The target was a GyrI-like domain-containing protein from Parasutterella excrementihominis, or possibly one domain of it. Its binding site lay across a group of strands, with loops along one side and part of a helix on the other. The starting design was a helical minibinder of 63 residues. All structures and binding effects described here were computed, and none was measured.

Target sequence: TKRKLERRIQSIKDALGSPIDEIQLVTLDKQKFLLLETKLVNPDNDDLEMAVQELEKNQKDSLVFLGKVGLGISKNHLKEGSLETYDFVFLMLDKEDSFSGKVLTTPPQLGVVTRFKGLHKEAPAAYTKLLEFISANNLEITDFSREITLIDSGFTSDQNLYVTEIQIQVRQKNE

Starting binder sequence: MKKYSLKELKKMLKVREKSAKKLRDYFLEENNGKLTEDDKKQLKGMEKHIKKLKKRIKKEEKQ

The predicted pose of the binder on its target:
């Protein structure tokens, strides 16, 4: 719809103007996901396309244009520093979207976020910085990571504009 | 521990306060205007850290 297109354009504008390589403590709002469990090591475009097709298998509409596709590393792998395997492919859903199957909902919660120039191949350095921030602030990881390409080849041919965001849900350790 | 500027501490405080408010509102909406015991425990933990951060900020402002 026109509203979804306007939100997408605004999201792209925000990403183009956003701070890069900064780690921020943020409020993560309630969010819904369609989630596929997988084991992807250094995924290429074919791997991602196949995973998205599996997520869309029982849906009437194409979700690629309506939602954000992302990769996730499990809580346990994040805590171990095992960053080479993605455990999930997900679609981050809008309220207006119609869905078949099980929808995961996460509550509002503290998060740590960073954005970097590049795509999923460049993510490990960003995760390392996030994990250092989490440790230094006595935070604990509470869920899988949300790695989302905000600007990629689907929106522009200019590789210098590619931006990826990583979000990790956290909670303050009780001491 | 990592040192943060006064401005950074104040920003973190605002984020923590917003997060606690949003989480409380979410719990109330999900439980028909009530908080479960687990909800209360989580919110009390967040409020405890908010109070600690406020005290640290006031202490830093007096330097």
């Amino acid at each position: 719809t026109k509203r979804k297109l306007e939100r997408r354009i605004q999201s792209i504008k925000d990403a183009l103007g956003s701070p890069i390589d900064e780690i921020q403590l943020v409020t993560l709002d309630k969010q819904k996901f369609l989630l596929l469990e997988t084991k992807l090591v250094n995924p290429d475009n074919d791997d991602l396309e196949m995973a998205v097709q599996e997520l869309e298998k029982n849906q009437k509409d194409s979700l690629v244009f309506l939602g954000k596709v992302g990769l996730g590393i499990s809580k346990n792998h994040l805590k171990e520093g095992s960053l080479e395997t993605y455990d999930f492919v997900f679609l981050m859903l809008d309220k207006e979207d119609s869905f078949s199957g099980k929808v995961l909902t996460t509550p509002p919660q503290l998060g740590v976020v960073t954005r970097f120039k590049g795509l999923h191949k460049e993510a490990p350095a960003a995760y390392t910085k996030l994990l250092e921030f989490i440790s230094a602030n006595n935070l604990e990881i509470t869920d899988f990571s949300r790695e989302i390409t905000l600007i990629d080849s689907g929106f522009t041919s200019d590789q210098n504009l590619y931006v990826t965001e990583i979000q990790i849900q956290v909670r303050q350790k009780n001491e | 521990m990592k040192k943060y500027s006064l401005k950074e501490l104040k920003k973190m405080l605002k984020v923590r306060e917003k997060s606690a408010k949003k989480l409380r509102d979410y719990f109330l909406e999900e439980n028909n205007g009530k908080l479960t015991e687990d909800d209360k425990k989580q919110l009390k933990g967040m409020e405890k850290h908010i109070k600690k951060l406020k005290k640290r900020i006031k202490k830093e402002e007096k330097q």

The binder's first helix made most of the starting interface. Its M12, V15, R16, K18 and S19 faced the target's strand residues L25, V26, T27, L110 and Q172. Farther along, binder K22, L23 and Y26 met the target's loops at D29, K30, P107 and P108. Binder Y4, in a loop, reached the target helix at F133 and N137, while H49 of the second helix rested on target Q172. Each trial introduced mutations into the parent, the best design up to that point.

The first trial, Y4I/K18D, left predicted affinity about the same. Binder Y4 had lain against target F133 and N137 and hydrogen-bonded to the latter, whereas isoleucine only grazed N137. At binder position 18, aspartate replaced the lysine's packing on target T27 with a hydrogen bond, and binder K22 stopped packing against target D29. The losses may have been minor or offset by the new bond. The starting design remained the parent.

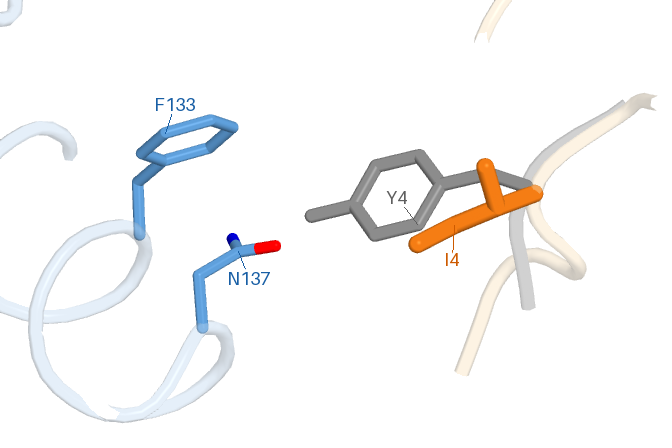
Y4I is shown near target F133 and N137, with the old side chain in gray, the new one in orange and the target's residues in blue. Here and below, any dashes link polar atoms that lie close in one sampled model; the description keeps to bonds found in a majority of the models.

With R16H, the modelled interaction got stronger. The binder's arginine had packed on target L110 and hydrogen-bonded to target Q172. Histidine kept the L110 contact and gave up the bond, but binder H49 now formed its own hydrogen bond to Q172. A compact ring may have covered the leucine as well as a long, flexible side chain did, while leaving the glutamine free for another partner. This variant became the parent.

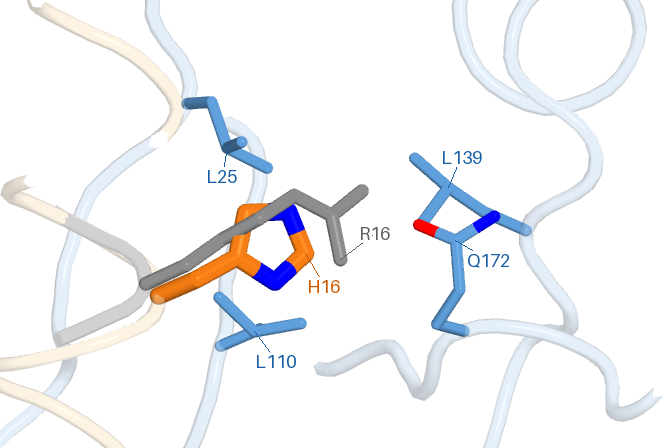
R16H is shown with target L25, L110, L139 and Q172.

M12L/V15E was expected to reduce affinity. Leucine at binder position 12 hardly reached target L25, on which methionine had packed. Glutamate at 15 kept the backbone hydrogen bond to target T27 and added further bonds to that residue, but it also lost contact with L25. Binder S19 traded its bond to T27 for one to the backbone of target L110, and binder Y4 ceased packing on target N137. The added polar contacts apparently did not pay for uncovering a hydrophobic side chain, though the two mutations could not be judged separately. Neither was kept.

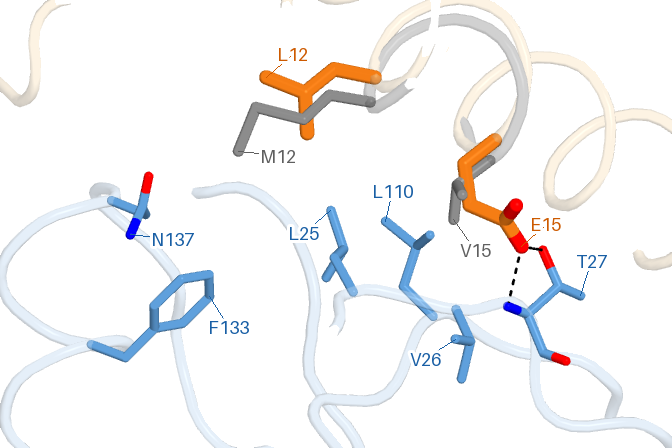
V15E and M12L are shown with target L25, V26, T27, L110, F133 and N137.

Predicted binding was essentially unchanged by Y4K/M12D. Lysine at binder position 4 preserved the hydrogen bond to target N137 without the tyrosine's packing, and the short aspartate at 12 made only marginal contact with target L25. The contacts did not explain why these losses cost so little. The parent stayed as it was.

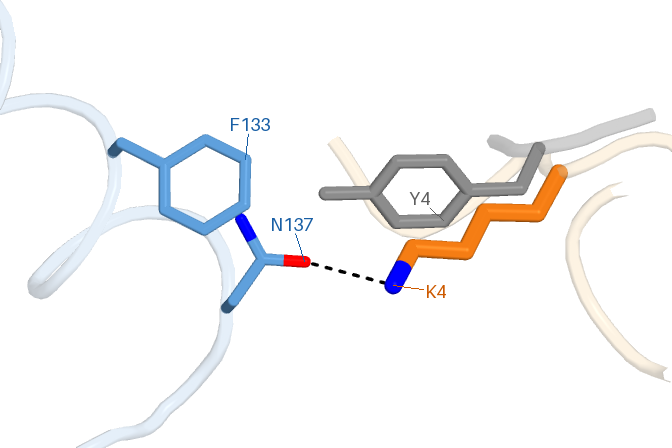
Y4K is shown beside target F133 and N137.

Predicted affinity decreased with K22E/Y26R. Binder K22 had formed a salt bridge with target D29 and packed on target P108, while the ring of binder Y26 had covered target K30, P107 and P108. Glutamate, carrying the same charge as D29, lost both of the lysine's contacts. The new arginine took over the salt bridge and packed on target T27 and P108, but left K30 and P107.

The binder also shifted as a whole. Its H16 gained contacts with target L25 and N137, while its M12 left L25 and its Y4 moved from N137 to target A136. A salt bridge supplied from a different position thus seemed a poor substitute for the original arrangement, and the pair was discarded.

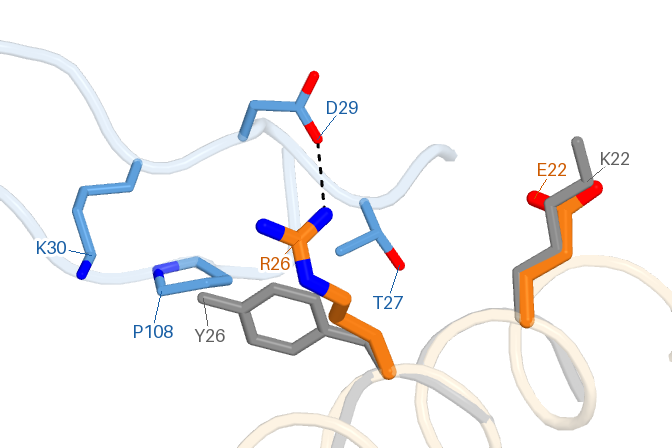
Y26R and K22E are shown with target T27, D29, K30 and P108, with the old binder laid onto the new pose.

Y4F/M12L also gave weaker predicted binding. Phenylalanine lacks the tyrosine hydroxyl, and binder residue 4 lost its hydrogen bond to target N137 along with most of its packing there. Leucine at 12 did pack on target L25 this time. The lost bond was a possible cause, but Y4I had given it up without an evident penalty in its own pairing. M12L had now appeared in two inferior variants, so its branched shape was also suspect. The parent was retained.

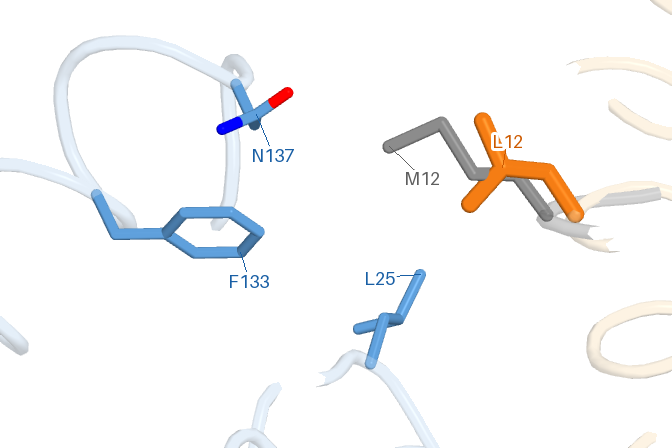
M12L is shown with target L25, F133 and N137.

For L23N/Y26K, predicted affinity fell sharply. In the parent, binder L23 and Y26 both packed on target P108, and the tyrosine extended over target P107 and K30. The variant could not be placed on the target with confidence, so its contacts could not be read. Proline rings offer nonpolar surface and no backbone NH donor, which probably made an amide and a charged amine poor partners for this loop. Both mutations were dropped.

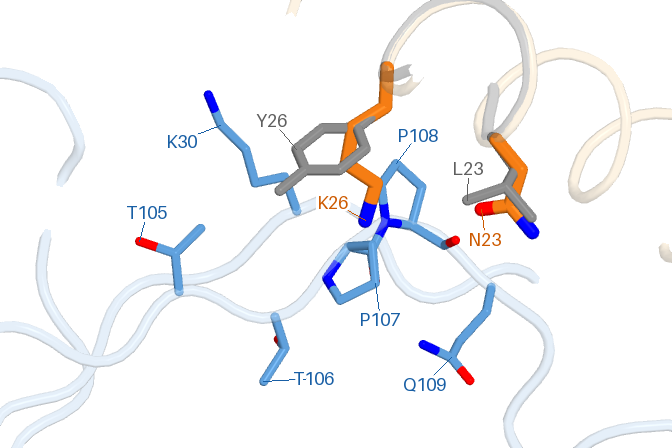
Y26K and L23N are shown near target K30, P107, P108 and Q109, with the variant laid onto the earlier design's pose.

S19T/K48R increased predicted affinity. Threonine at binder position 19 retained the serine's hydrogen bond to target T27 and its contact with target L110, and added packing against T27 and target Q109. Its extra methyl group plausibly filled a small space without displacing the hydroxyl. On the binder's second helix, K48 had only brushed target E175, whereas arginine hydrogen-bonded to target N174. Either mutation could have contributed, and both were carried into the new parent.

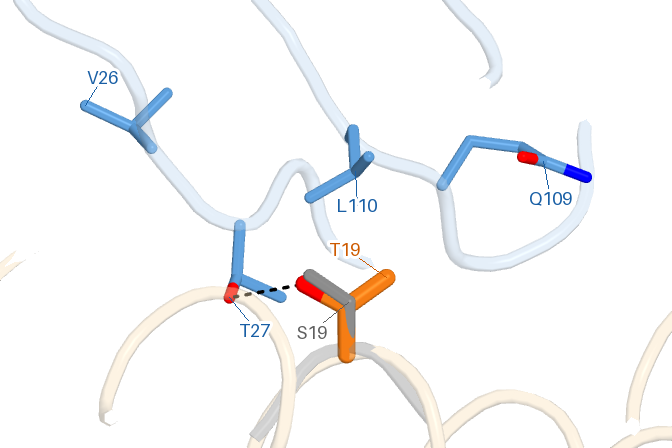
S19T is shown with target V26, T27, Q109 and L110.

K10R/A20H made no appreciable difference to the modelled interaction. Both positions lay on the binder's first helix, but neither held a lasting contact with the target before or after mutation. The pair was not adopted.

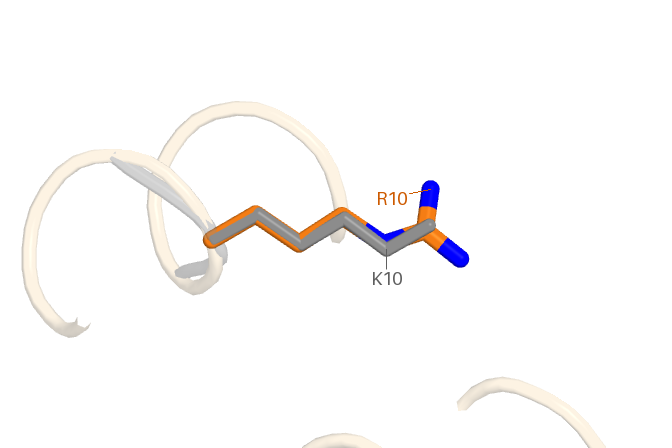
K10R is shown with no target residue close enough to be drawn.

After V15I/R48K, predicted affinity stayed level. Isoleucine at binder position 15 reproduced the valine's packing on target L25 and V26 and its backbone hydrogen bond to target T27, as suited another hydrophobic residue branched at the beta carbon. Restoring lysine at 48 removed the bond to target N174. This hinted that T19 had mattered more than R48 in the earlier gain, although a benefit from isoleucine could have masked a loss. The parent kept V15 and R48.

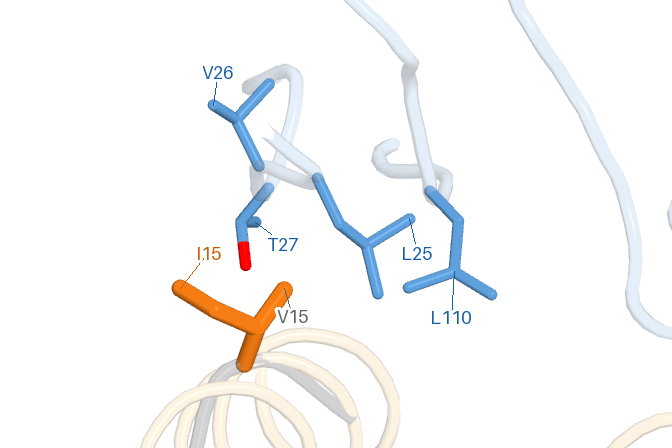
V15I is shown with target L25, V26, T27 and L110.

Predicted binding was far weaker for V15G/H49Y, and no reliable binding pose emerged. Glycine removed the binder side chain that had rested on target L25 and V26, and it also tends to destabilize helices. Tyrosine put a larger ring where binder H49 had both packed on and hydrogen-bonded to target Q172. Damage at either place could have accounted for the result, and the variant was set aside.

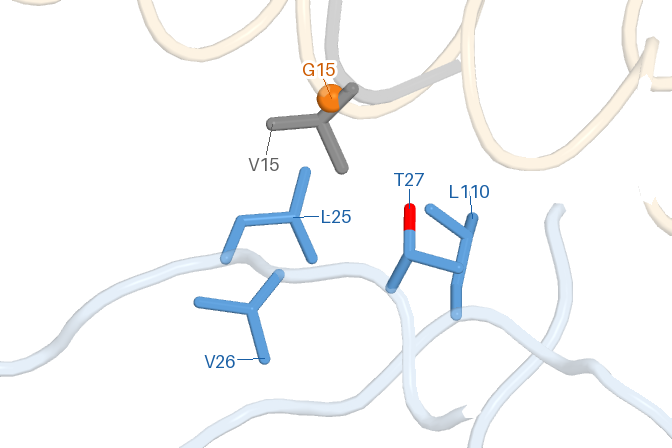
V15G is shown with target L25, V26, T27 and L110.

The K3N/Y26F variant was comparable to the parent in predicted affinity. Binder position 3 had no persistent target contact with either side chain. Phenylalanine at 26 covered target K30, P107 and P108 just as tyrosine had, suggesting that the aromatic ring did the work and the hydroxyl was dispensable. That reading also fitted the poorer variants with arginine or lysine here. The parent was unchanged.

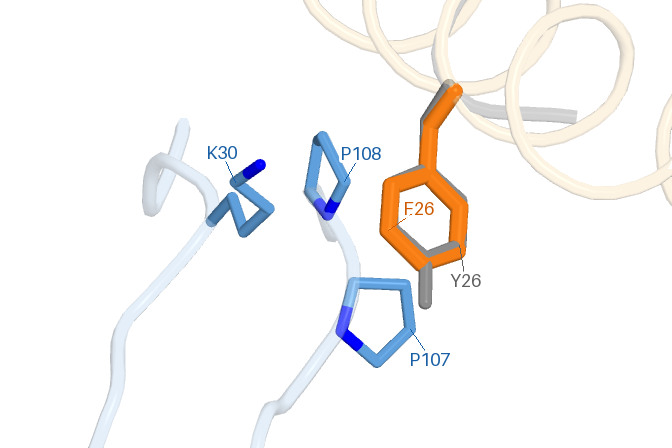
Y26F is shown with target K30, P107 and P108.

M12D, this time on its own, weakened the modelled interaction. Aspartate fell almost out of reach of target L25, and binder Y4 lost its packing on target N137. A short, charged side chain was presumably a poor replacement for methionine beside a leucine. The same mutation had been tolerated alongside Y4K in an earlier parent, so its cost appeared to depend on context. Methionine was kept.

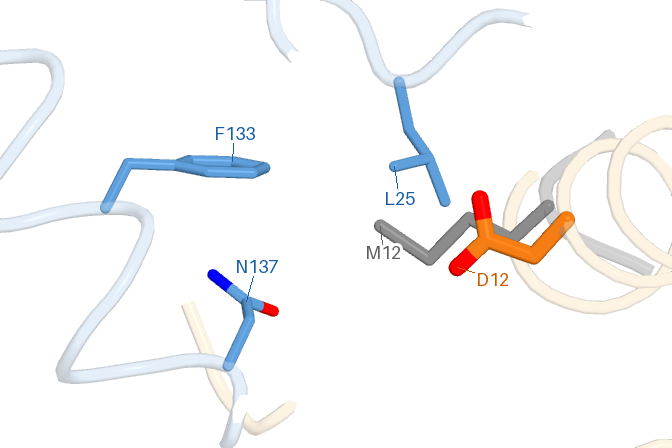
M12D is shown with target L25, F133 and N137.

S5T had little effect on predicted binding. Although it adjoined Y4 in the binder's loop, position 5 did not steadily engage the target as serine or as threonine, leaving the added methyl with no evident partner. The mutation was not carried forward.

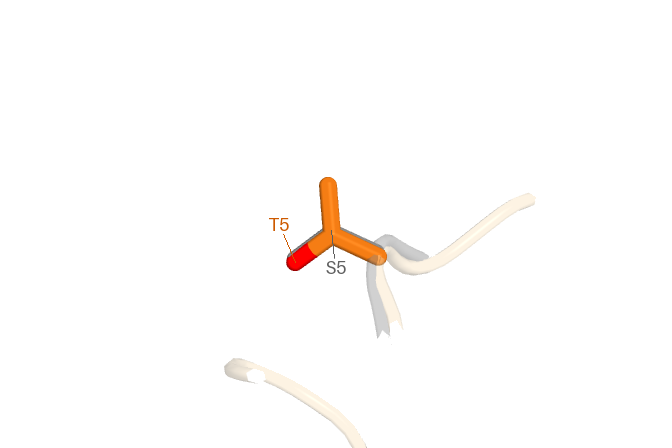
S5T is shown with no target residue near enough to appear.

V15T/T19F was expected to reduce affinity greatly. Threonine at binder position 15, similar in shape to valine though more polar, preserved the contacts of that position. Phenylalanine at 19 packed on target T27, Q109 and L110 and also reached P108, but only its backbone could hydrogen-bond to T27. Meanwhile binder M12, H16 and L23 lost their packing on target L25, L110 and P108, respectively. The bulky ring may have propped the helix away from the surface, although its effect was not isolated. The parent stood.

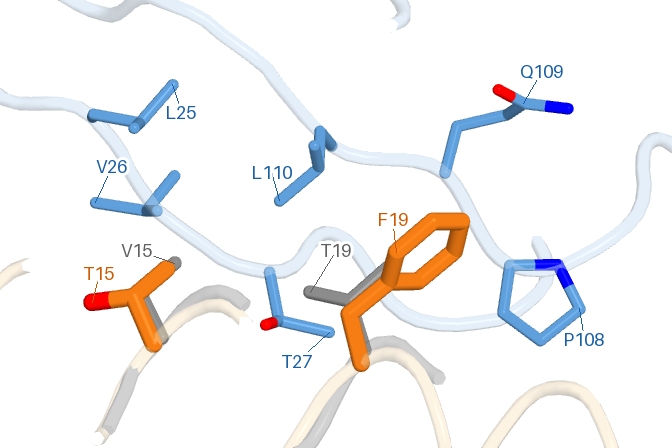
T19F and V15T are shown with target L25, V26, T27, P108, Q109 and L110.

With V15L, predicted affinity decreased. Leucine spread its packing from target L25 and V26 to T27 and L110, but the backbone hydrogen bond to T27 disappeared. Binder Y4, M12 and K18 also lost their packing on target N137, L25 and T27, respectively. Since isoleucine is the same size and had preserved the valine's contacts, shape was the likely difficulty: leucine branches farther from the backbone and may have kept the helix from seating closely. Valine was retained.

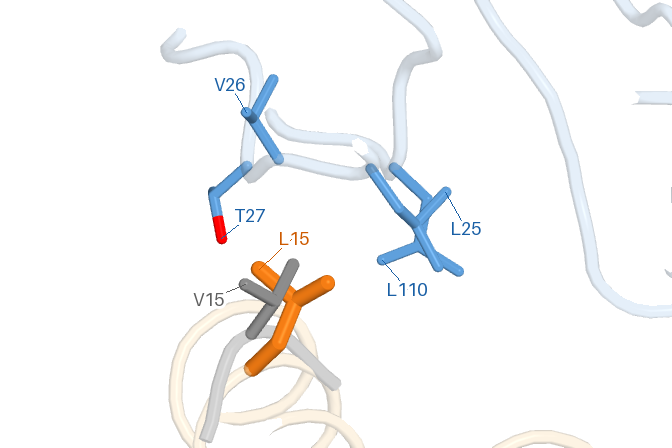
V15L is shown with target L25, V26, T27 and L110.

The best design overall carried R16H/S19T/K48R. Its predicted binding was far stronger than that of the starting design, and its interface was modelled with confidence.

Final binder sequence: MKKYSLKELKKMLKVHEKTAKKLRDYFLEENNGKLTEDDKKQLKGMERHIKKLKKRIKKEEKQ

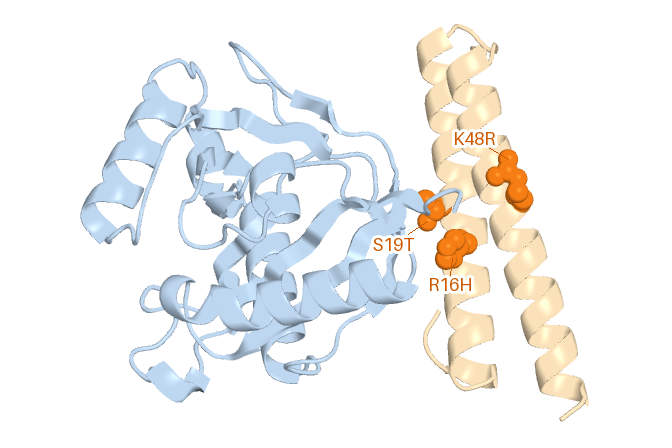
The final complex is shown with the target in pale blue, the binder in pale orange and the side chains that differ from the start as orange spheres.

For this target, the predictions favored a helix seated closely on the strands around L25, V26, T27 and L110. On the binder, that meant methionine at 12, valine or isoleucine at 15, histidine in preference to arginine at 16, and a small hydroxyl-bearing residue at 19, with threonine in the best design. The target's loops were best matched by binder lysine at 22 opposite D29, leucine at 23 on P108, and tyrosine or phenylalanine at 26 over K30, P107 and P108. At the edges, binder Y4, R48 and H49 hydrogen-bonded to target N137, N174 and Q172, though the first two seemed replaceable in some combinations. Binder positions 3, 5, 10 and 20 offered no gain with the residues tried.

Taken singly, aspartate at binder position 12 and leucine at 15 were disfavored. Paired mutations also cautioned against leucine at 12, glycine or glutamate at 15, a bulky ring at 19 or 49, an acid at 22, and polar or charged replacements at 23 and 26. Throughout, the predictions favored new contacts mainly when the existing packing along the first helix survived.